# Fitting an antibody to an aromatic, positively charged site

How can an antibody cover exposed aromatic rings while accommodating the positive charges around them? That is the problem posed by this largely helical site on a post-transcriptional regulator from Enterococcus, where tryptophans and a tyrosine lie among lysines and arginines.

Target, possibly one domain of the protein: MKWWEKWYFGKSLRQKLSEFHGAGYEHVTIAELWEYCQWLWSKKKVQKKSEQRQLLQQVTPYDFFDYQQIQIRTHQESLQEMEDFSDLF

Starting antibody Fv: VH: EVQLVESGGGLVQPGGSLRLSCAASGFTFSDSFMNWVRQAPGKGLEWVGEIEIKAYDYTTHYAESVKGRFTISRDDSKNSLYLQMNSLKTEDTAVYYCARPQPPIGDDLTEEERMSPWGQGTTVTVSS VL: DIVMTQTPLSLSVTPGQPASISCKSSQSLQVSEDITLLNWVLQKPGQSPQRLIYEVSNRDSGVPDRFSGSGSGTDFTLKISRVEAEDVGVYYCMQLKDPITFGQGTKLEIK

Predicted structure:
Amino acid sequence: MKWWEKWYFGKSLRQKLSEFHGAGYEHVTIAELWEYCQWLWSKKKVQKKSEQRQLLQQVTPYDFFDYQQIQIRTHQESLQEMEDFSDLF
Amino acid sequence: EVQLVESGGGLVQPGGSLRLSCAASGFTFSDSFMNWVRQAPGKGLEWVGEIEIKAYDYTTHYAESVKGRFTISRDDSKNSLYLQMNSLKTEDTAVYYCARPQPPIGDDLTEEERMSPWGQGTTVTVSS
Amino acid sequence: DIVMTQTPLSLSVTPGQPASISCKSSQSLQVSEDITLLNWVLQKPGQSPQRLIYEVSNRDSGVPDRFSGSGSGTDFTLKISRVEAEDVGVYYCMQLKDPITFGQGTKLEIK
């Protein structure tokens, strides 16, 4: 996060993180939530920071963990593809 | 009432050290990025540095003029901000303010969260 | 560092007349389509600084509507439509993009 992003999004990020922790997801970090938010804003093509903050306020644990499961599977598939490709050299 | 009160200023010789304190009240100190700003006699405002919050590992930032000599710290349990000043120079002579200068951004801000408090300042004089 | 340049450095105004202060930054202060990180701060005689305007044009609570901020990118202006005696002091523009820097200050006095 850039310096000004930390204070600009900070209250919304901490409120959302507290919501996650209160729902039993105490291992979720600011860094993980920020990564998801950047992916979400890119996917929805939202560039205005005020609209990005509004989207952040709507984030749920369900959508966050669904994103994380997709990232884990995609990483595993990329590693397998790299191993298969190495057999050609 | 939102309030910042600096203390610890005084007279010190070049090469000496001082520790400034800032006591905060009336707002959630642990949620606030805190800053030191100084003003040399008859001069303008100069930013000294900033300390972030626990969520960002209390990361600090410093003006080039003080980097390596000054250390900002905080104690959220005491609502206190600190400035450790080492290797002091005559150019460090100033009134030192603690402040929260960040704009009030968000949808559900309380009145105190919208404020930009500054302390009354504490005077540091570095003279041989 | 982002250099902030204010003009004029001193201003003497008859009560009831307008005043205008210019601030220029060495880099754009716009960080998104909807965010420009420029504040105005007033230091009245014998007092600590106080924020007047945040994000170019937003007045703080209790700031009279005779104060207005405008500008974009690198060029900013603070206007006082009718100067009053209580407006005396030093006005600073301030950027919060990276790292915080101030203009030199503009001293406003009553003629």

All structures and changes in binding described here are computed, and none has been measured. Numbering runs sequentially along each chain rather than by an antibody scheme, and binder residues are marked heavy or light. Each step modifies the running best, initially the starting design, and is compared with it.

## Step 1

Do heavy Asp107 to Thr and heavy Leu109 to Tyr, both in CDR-H3, affect binding?

Result: They are not predicted to, and neither is kept. Threonine gives up the aspartate's hydrogen bond to target Gln57, while tyrosine rests against target Lys11 as leucine does. Nearby, heavy Pro103 and Ile105 lose their aromatic partners, but the latter gains a backbone hydrogen bond to target Arg53, perhaps compensating.

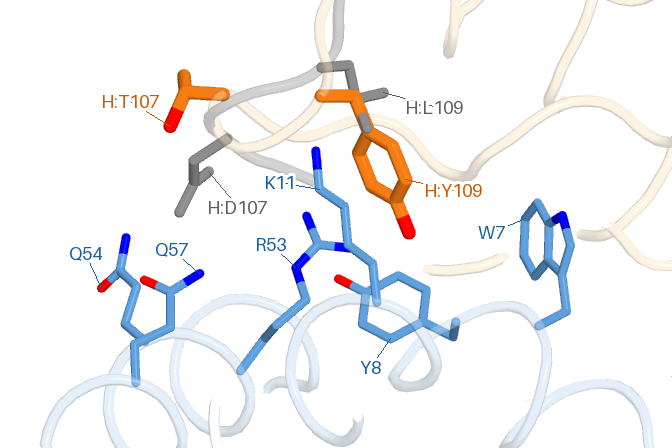
Heavy Asp107 to Thr and Leu109 to Tyr near target Lys11, Arg53 and Gln57, with old side chains gray, new ones orange and target residues blue. The close-ups each come from a single predicted structure, whose polar contacts are dashed; a bond that most other predictions lack is treated as absent in the text.

## Step 2

What happens to binding with heavy Pro103 to Glu and light Leu37 to Met?

Result: Predicted binding stays put, so the running best stands. In CDR-H3, glutamate trades proline's contact with target Trp7 for Gly10 and Lys11, hydrogen bonding to the lysine's backbone. In CDR-L1, methionine holds target Trp4 but releases Trp7. New polar contact may offset lost aromatic packing.

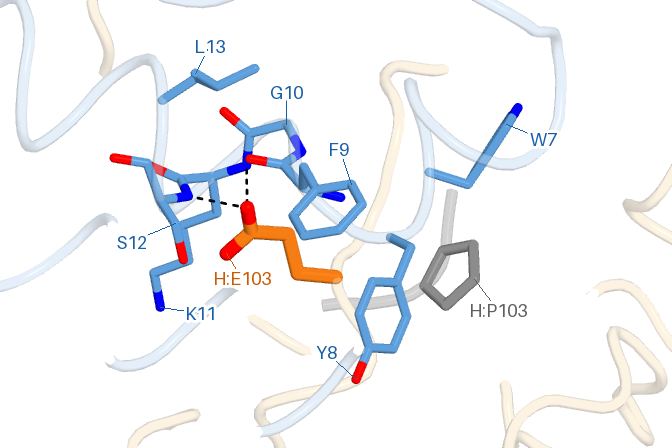
Heavy Pro103 to Glu beside target Trp7, Gly10 and Lys11, with the old binder overlaid on the new pose.

## Step 3

How does light Leu96 to Ile, in CDR-L3, alter recognition of the target?

Result: Modelled recognition is unchanged, and leucine stays. Leucine only grazes target Trp3, Trp4 and Trp7, whereas isoleucine, branching nearer the backbone, settles against Trp3 and Trp7. Meanwhile heavy Asp31 stops packing against target Arg14, which may cancel any benefit.

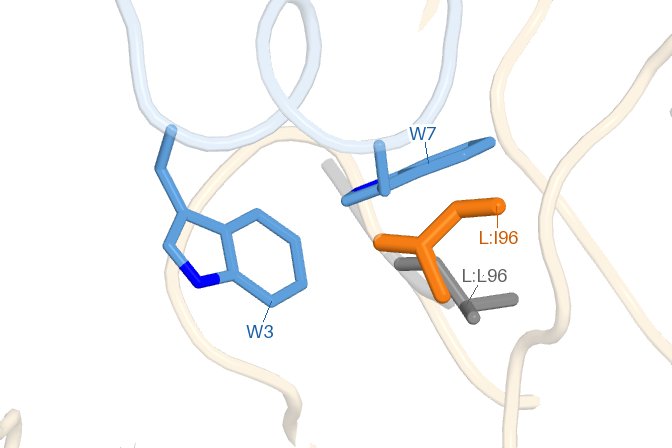
Light Leu96 to Ile beside target Trp3 and Trp7.

## Step 4

Does heavy Asp107 to Pro make a difference to binding?

Result: The prediction suggests not, and proline is set aside. The hydrogen bond to target Gln57 disappears, and the ring merely brushes target Arg53. Together with step 1, this suggests that the bond contributes little.

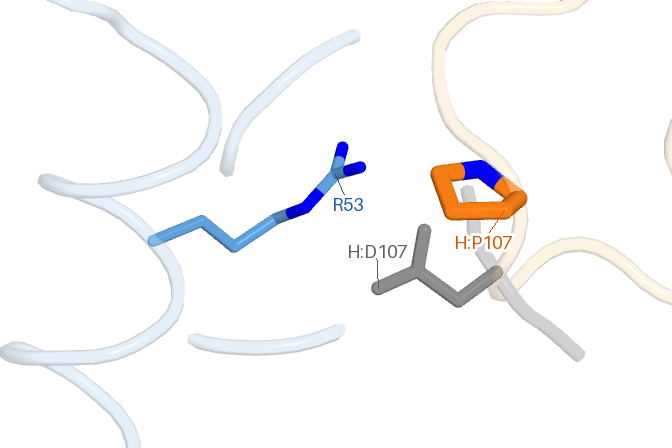
Heavy Asp107 to Pro near target Arg53, with the old binder overlaid on the new pose.

## Step 5

Suppose CDR-H1 receives heavy Asp31 to Asn. What happens to binding?

Result: Computed binding holds steady, and aspartate remains. The neutral amide still lies against target Arg14, with a hydrogen bond replacing the salt bridge. A polar partner seems sufficient here, even without a charge.

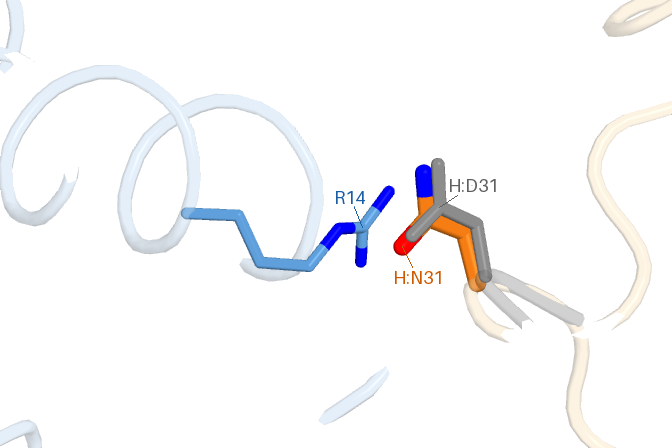
Heavy Asp31 to Asn beside target Arg14.

## Step 6

How does heavy Tyr56 to Asp, in CDR-H2, change recognition?

Result: Predicted recognition is about the same, and the substitution is dropped. Tyrosine touches target Met1 and Lys6 and hydrogen bonds to the lysine's backbone. Aspartate meets target Leu88 instead, and heavy Asp31 loses its salt bridge to target Arg14. The contacts do not explain why these losses cost so little.

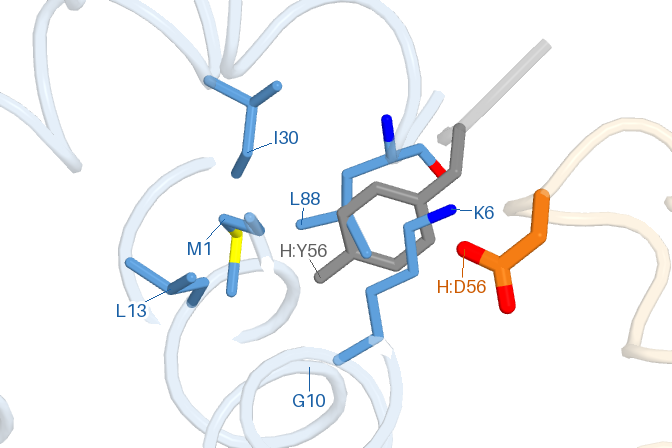
Heavy Tyr56 to Asp with target Met1, Lys6 and Leu88.

## Step 7

Does light Lys97 to Tyr, in CDR-L3, affect binding?

Result: No effect is predicted, so lysine stays. Either side chain only skims target Trp3 and Trp4. Elsewhere, heavy Gln102 and Pro103 gain backbone hydrogen bonds to target Trp7, while some heavy-chain packing is lost. Simply placing a ring near tryptophans does not ensure that it engages them.

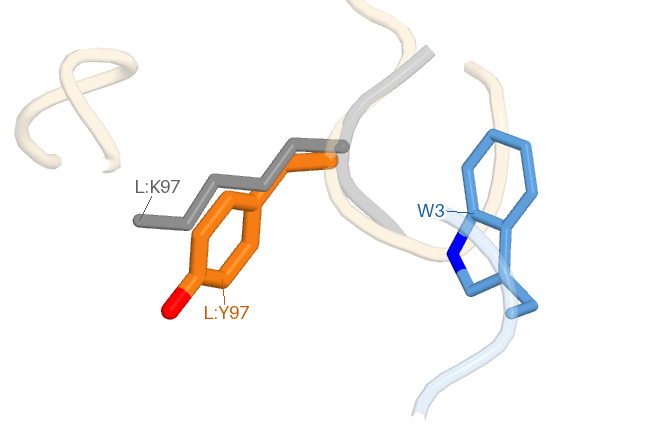
Light Lys97 to Tyr near target Trp3.

## Step 8

If light Leu37 to Phe is introduced, what happens to binding?

Result: Modelled binding stays level, and leucine is retained. Both residues lie against target Trp4 and Trp7. The larger ring finds no new partner, so an aliphatic side chain apparently serves equally well.

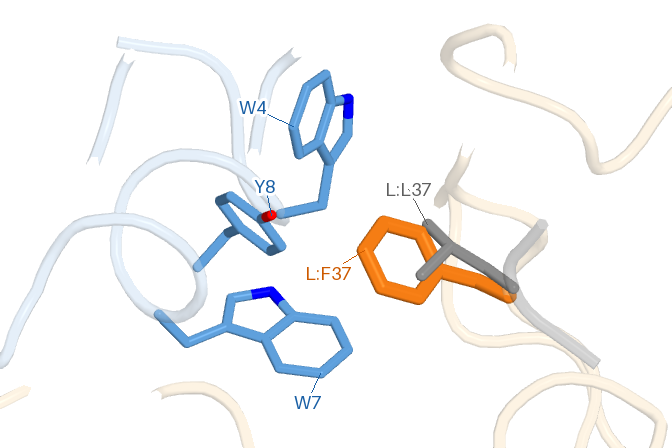
Light Leu37 to Phe with target Trp4, Trp7 and Tyr8.

## Step 9

How does light Val31 to Trp, in CDR-L1, alter recognition?

Result: Computed recognition is essentially unchanged, and valine stays. Valine touches only target Trp4, while tryptophan also reaches Glu5, Tyr8, Phe9 and Lys49. However, light Leu37 loses target Trp7, and the heavy chain loses packing against target Met1 and Arg14. The bulk may gain surface locally at the expense of fit elsewhere.

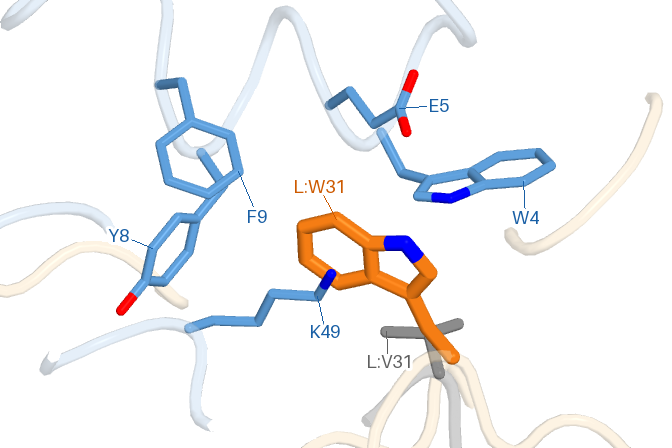
Light Val31 to Trp among target Trp4, Glu5, Tyr8, Phe9 and Lys49.

## Step 10

Do heavy Asp31 to Glu and heavy Tyr56 to Phe affect binding?

Result: They seem to: predicted binding improves, and both enter the running best. Glutamate preserves the packing and salt bridge with target Arg14. Phenylalanine gives up the hydrogen bond to the target Lys6 backbone, but keeps Met1 and Lys6 and adds Gly10 and Ile30. Heavy Trp47 also meets target Trp3.

Removing the hydroxyl may let the ring settle onto nonpolar surface, and the longer acid may reach arginine more comfortably. Because the substitutions arrive together, neither can take sole credit.

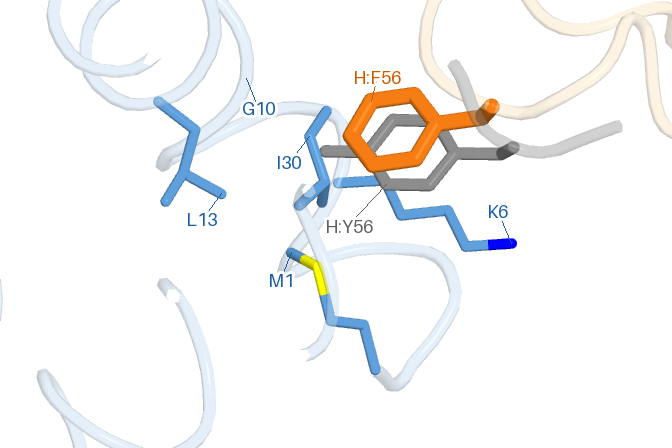
Heavy Tyr56 to Phe with target Met1, Lys6, Gly10 and Ile30.

## Step 11

What happens to binding after heavy Phe33 to Arg, in CDR-H1?

Result: Predicted binding decreases, so phenylalanine stays. Its ring lies against target Lys6 and Trp7. Arginine keeps the tryptophan contact but replaces packing against the lysine with a hydrogen bond to its backbone. That probably fails to repay losing the ring and bringing positive charge to an already basic surface.

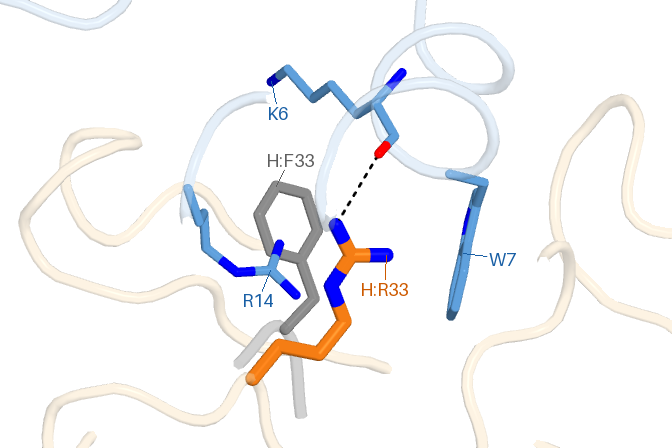
Heavy Phe33 to Arg near target Lys6, Trp7 and Arg14, with the old binder overlaid on the new pose.

## Step 12

How does heavy Asp108 to Glu, in CDR-H3, influence recognition?

Result: Recognition is predicted to stay the same, and aspartate is kept. Its backbone hydrogen bonds to target Lys11, whereas glutamate makes no lasting contact with the target. That bond appears dispensable.

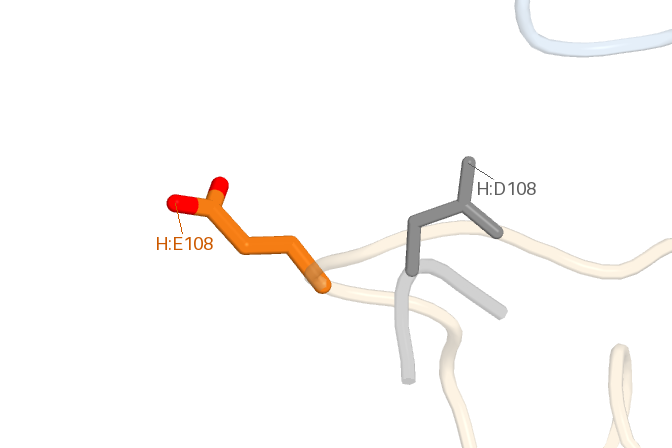
Heavy Asp108 to Glu, with the old binder overlaid on the new pose and no target residue close enough to draw.

## Step 13

Does light Ile35 to Leu, in CDR-L1, affect binding?

Result: Apparently so: modelled binding improves, and leucine joins the running best. It keeps isoleucine's contacts with target Tyr8 and Lys49 and adds Trp4. These isomers differ in branching, so shape is the likely explanation. The gain comes even though heavy Trp47 loses target Trp3 and heavy Pro103 loses target Trp7.

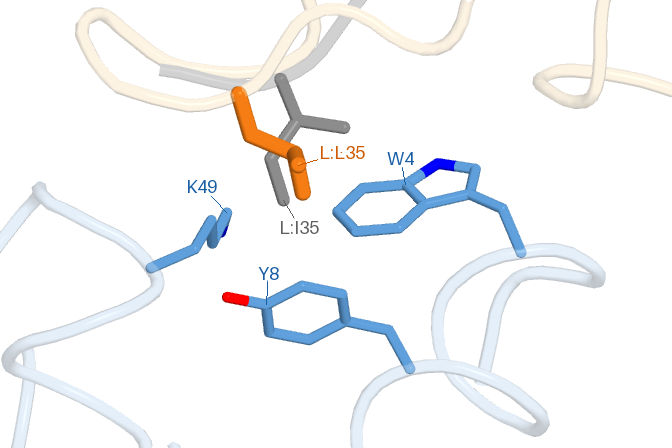
Light Ile35 to Leu beside target Trp4, Tyr8 and Lys49.

## Step 14

Suppose heavy Phe56 to Tyr is combined with light Leu96 to Pro. What happens to binding?

Result: Computed binding decreases, and both are discarded. With its hydroxyl restored, the ring loses target Gly10. Proline retains only a glancing contact with target Trp4 and may reshape CDR-L3. Heavy Ile105 also leaves target Trp7 and Tyr8, and light Leu37 leaves target Trp7. Poorer aromatic coverage is a plausible cause, but neither substitution can be singled out.

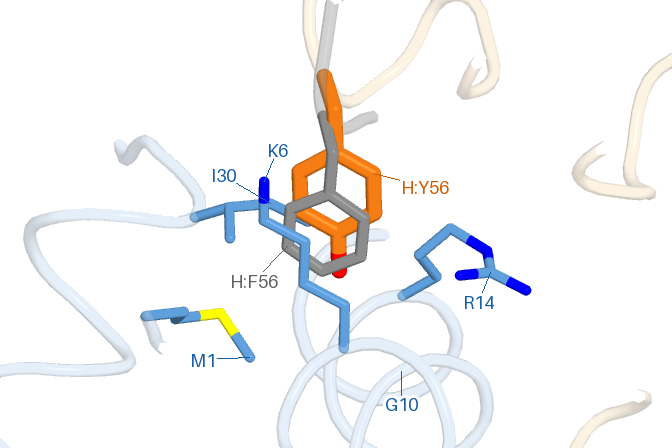
Heavy Phe56 to Tyr with target Met1, Lys6, Gly10 and Ile30.

## Step 15

How do heavy Leu109 to Asp and light Leu35 to Ile alter recognition?

Result: Predicted recognition worsens, so both leucines remain. Aspartate exchanges packing against target Lys11 for a salt bridge, and isoleucine loses target Trp4. Reversing step 13 probably accounts for some of the decline, leaving the aspartate's own effect uncertain. Even a further salt bridge, from heavy Asp108 to target Arg53, does not rescue the pair.

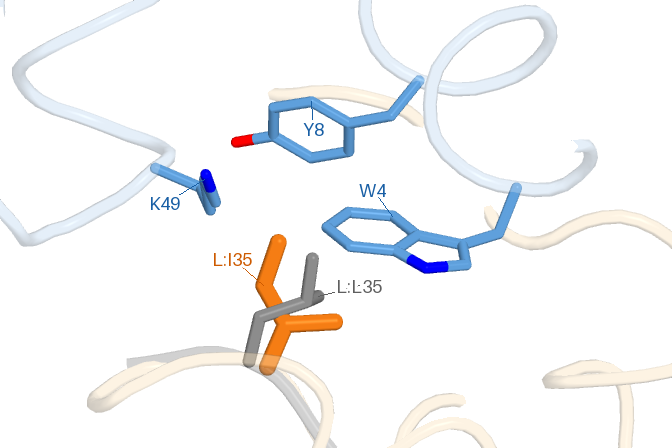
Light Leu35 to Ile beside target Trp4, Tyr8 and Lys49.

## Step 16

Does heavy Gln102 to Trp, in CDR-H3, affect binding?

Result: It seems to: modelled binding weakens, and glutamine stays. Glutamine rests against target Trp7, but tryptophan finds no stable partner on the target. Heavy Glu31, Phe33 and Phe56 also lose packing against target Arg14, Trp7 and Gly10, respectively. The indole may be too bulky to fit without disturbing neighbouring loops.

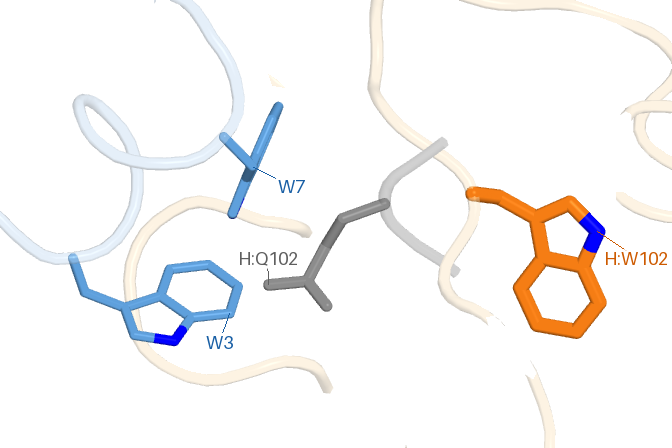
Heavy Gln102 to Trp near target Trp3 and Trp7.

## Step 17

What happens to binding when CDR-H2 receives heavy Ala55 to Leu?

Result: Predicted binding increases, and leucine is carried forward. Alanine touches only target Arg14, while leucine extends to Leu13 and Ile30 as well. The longer side chain probably buries a hydrophobic patch that a methyl group cannot reach, without sacrificing contacts elsewhere.

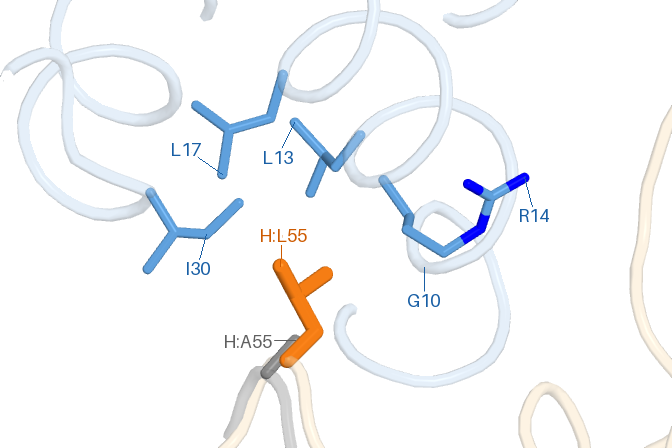
Heavy Ala55 to Leu with target Leu13, Arg14 and Ile30.

## Step 18

How does light Asp98 to Val, in CDR-L3, alter recognition?

Result: Computed recognition worsens, so aspartate is retained. Valine sits against target Trp3, which aspartate hardly reaches, and light Asp34 gains packing against target Lys49. These added contacts do not explain the decline. Aspartate might support the loop's shape or complement the target's positive charge.

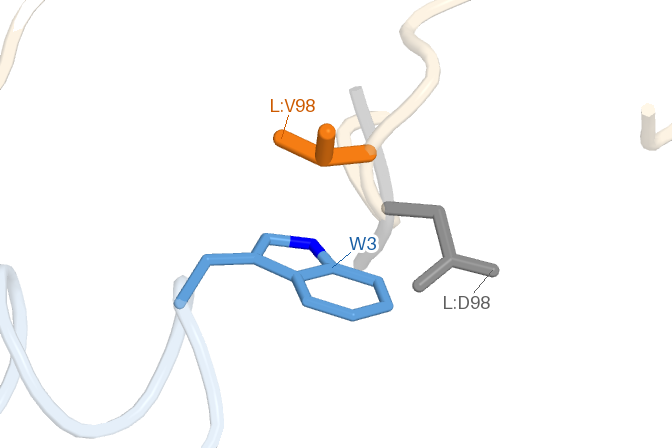
Light Asp98 to Val beside target Trp3.

## What this target wants from a binder

The overall best design carries heavy Asp31 to Glu, heavy Ala55 to Leu, heavy Tyr56 to Phe and light Ile35 to Leu. It is predicted to bind far better than the start, and its interface is modelled with confidence.

Final design: VH: EVQLVESGGGLVQPGGSLRLSCAASGFTFSESFMNWVRQAPGKGLEWVGEIEIKLFDYTTHYAESVKGRFTISRDDSKNSLYLQMNSLKTEDTAVYYCARPQPPIGDDLTEEERMSPWGQGTTVTVSS VL: DIVMTQTPLSLSVTPGQPASISCKSSQSLQVSEDLTLLNWVLQKPGQSPQRLIYEVSNRDSGVPDRFSGSGSGTDFTLKISRVEAEDVGVYYCMQLKDPITFGQGTKLEIK

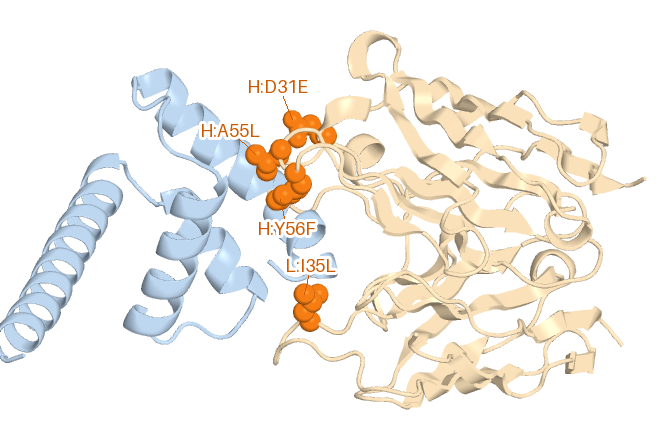
The whole final complex, with the target pale blue, the binder pale orange and side chains that differ from the start as orange spheres.

The predictions favor close coverage of the target's aromatic cluster. Heavy Phe33, Gln102 and Ile105 surround target Trp7, light Val31, Leu35 and Leu37 cover target Trp4, and heavy Glu50 and light Ile100 engage target Trp3. Shape seems to matter more than size: leucine is preferred to isoleucine at light 35, whereas rings at light 31 and 37 bring no advantage.

They also favor nonpolar side chains in CDR-H2, with heavy Leu55 reaching target Leu13 and Ile30. Heavy Phe56, favored in combination with heavy Glu31, covers target Met1, Lys6 and Gly10. Around this packing, heavy Glu31, Glu52 and Asp107 and light Glu33 pair with target Arg14, Lys6, Arg53 and Lys48, respectively, although the starting design tolerates neutral residues at heavy 31 and 107.

The predictions argue against arginine at heavy 33, tryptophan at heavy 102 and valine at light 98. They also disfavor light Pro96 with heavy Tyr56, and heavy Asp109 with light Ile35. On balance, they favor modest substitutions that extend nonpolar contact while preserving the surrounding fit.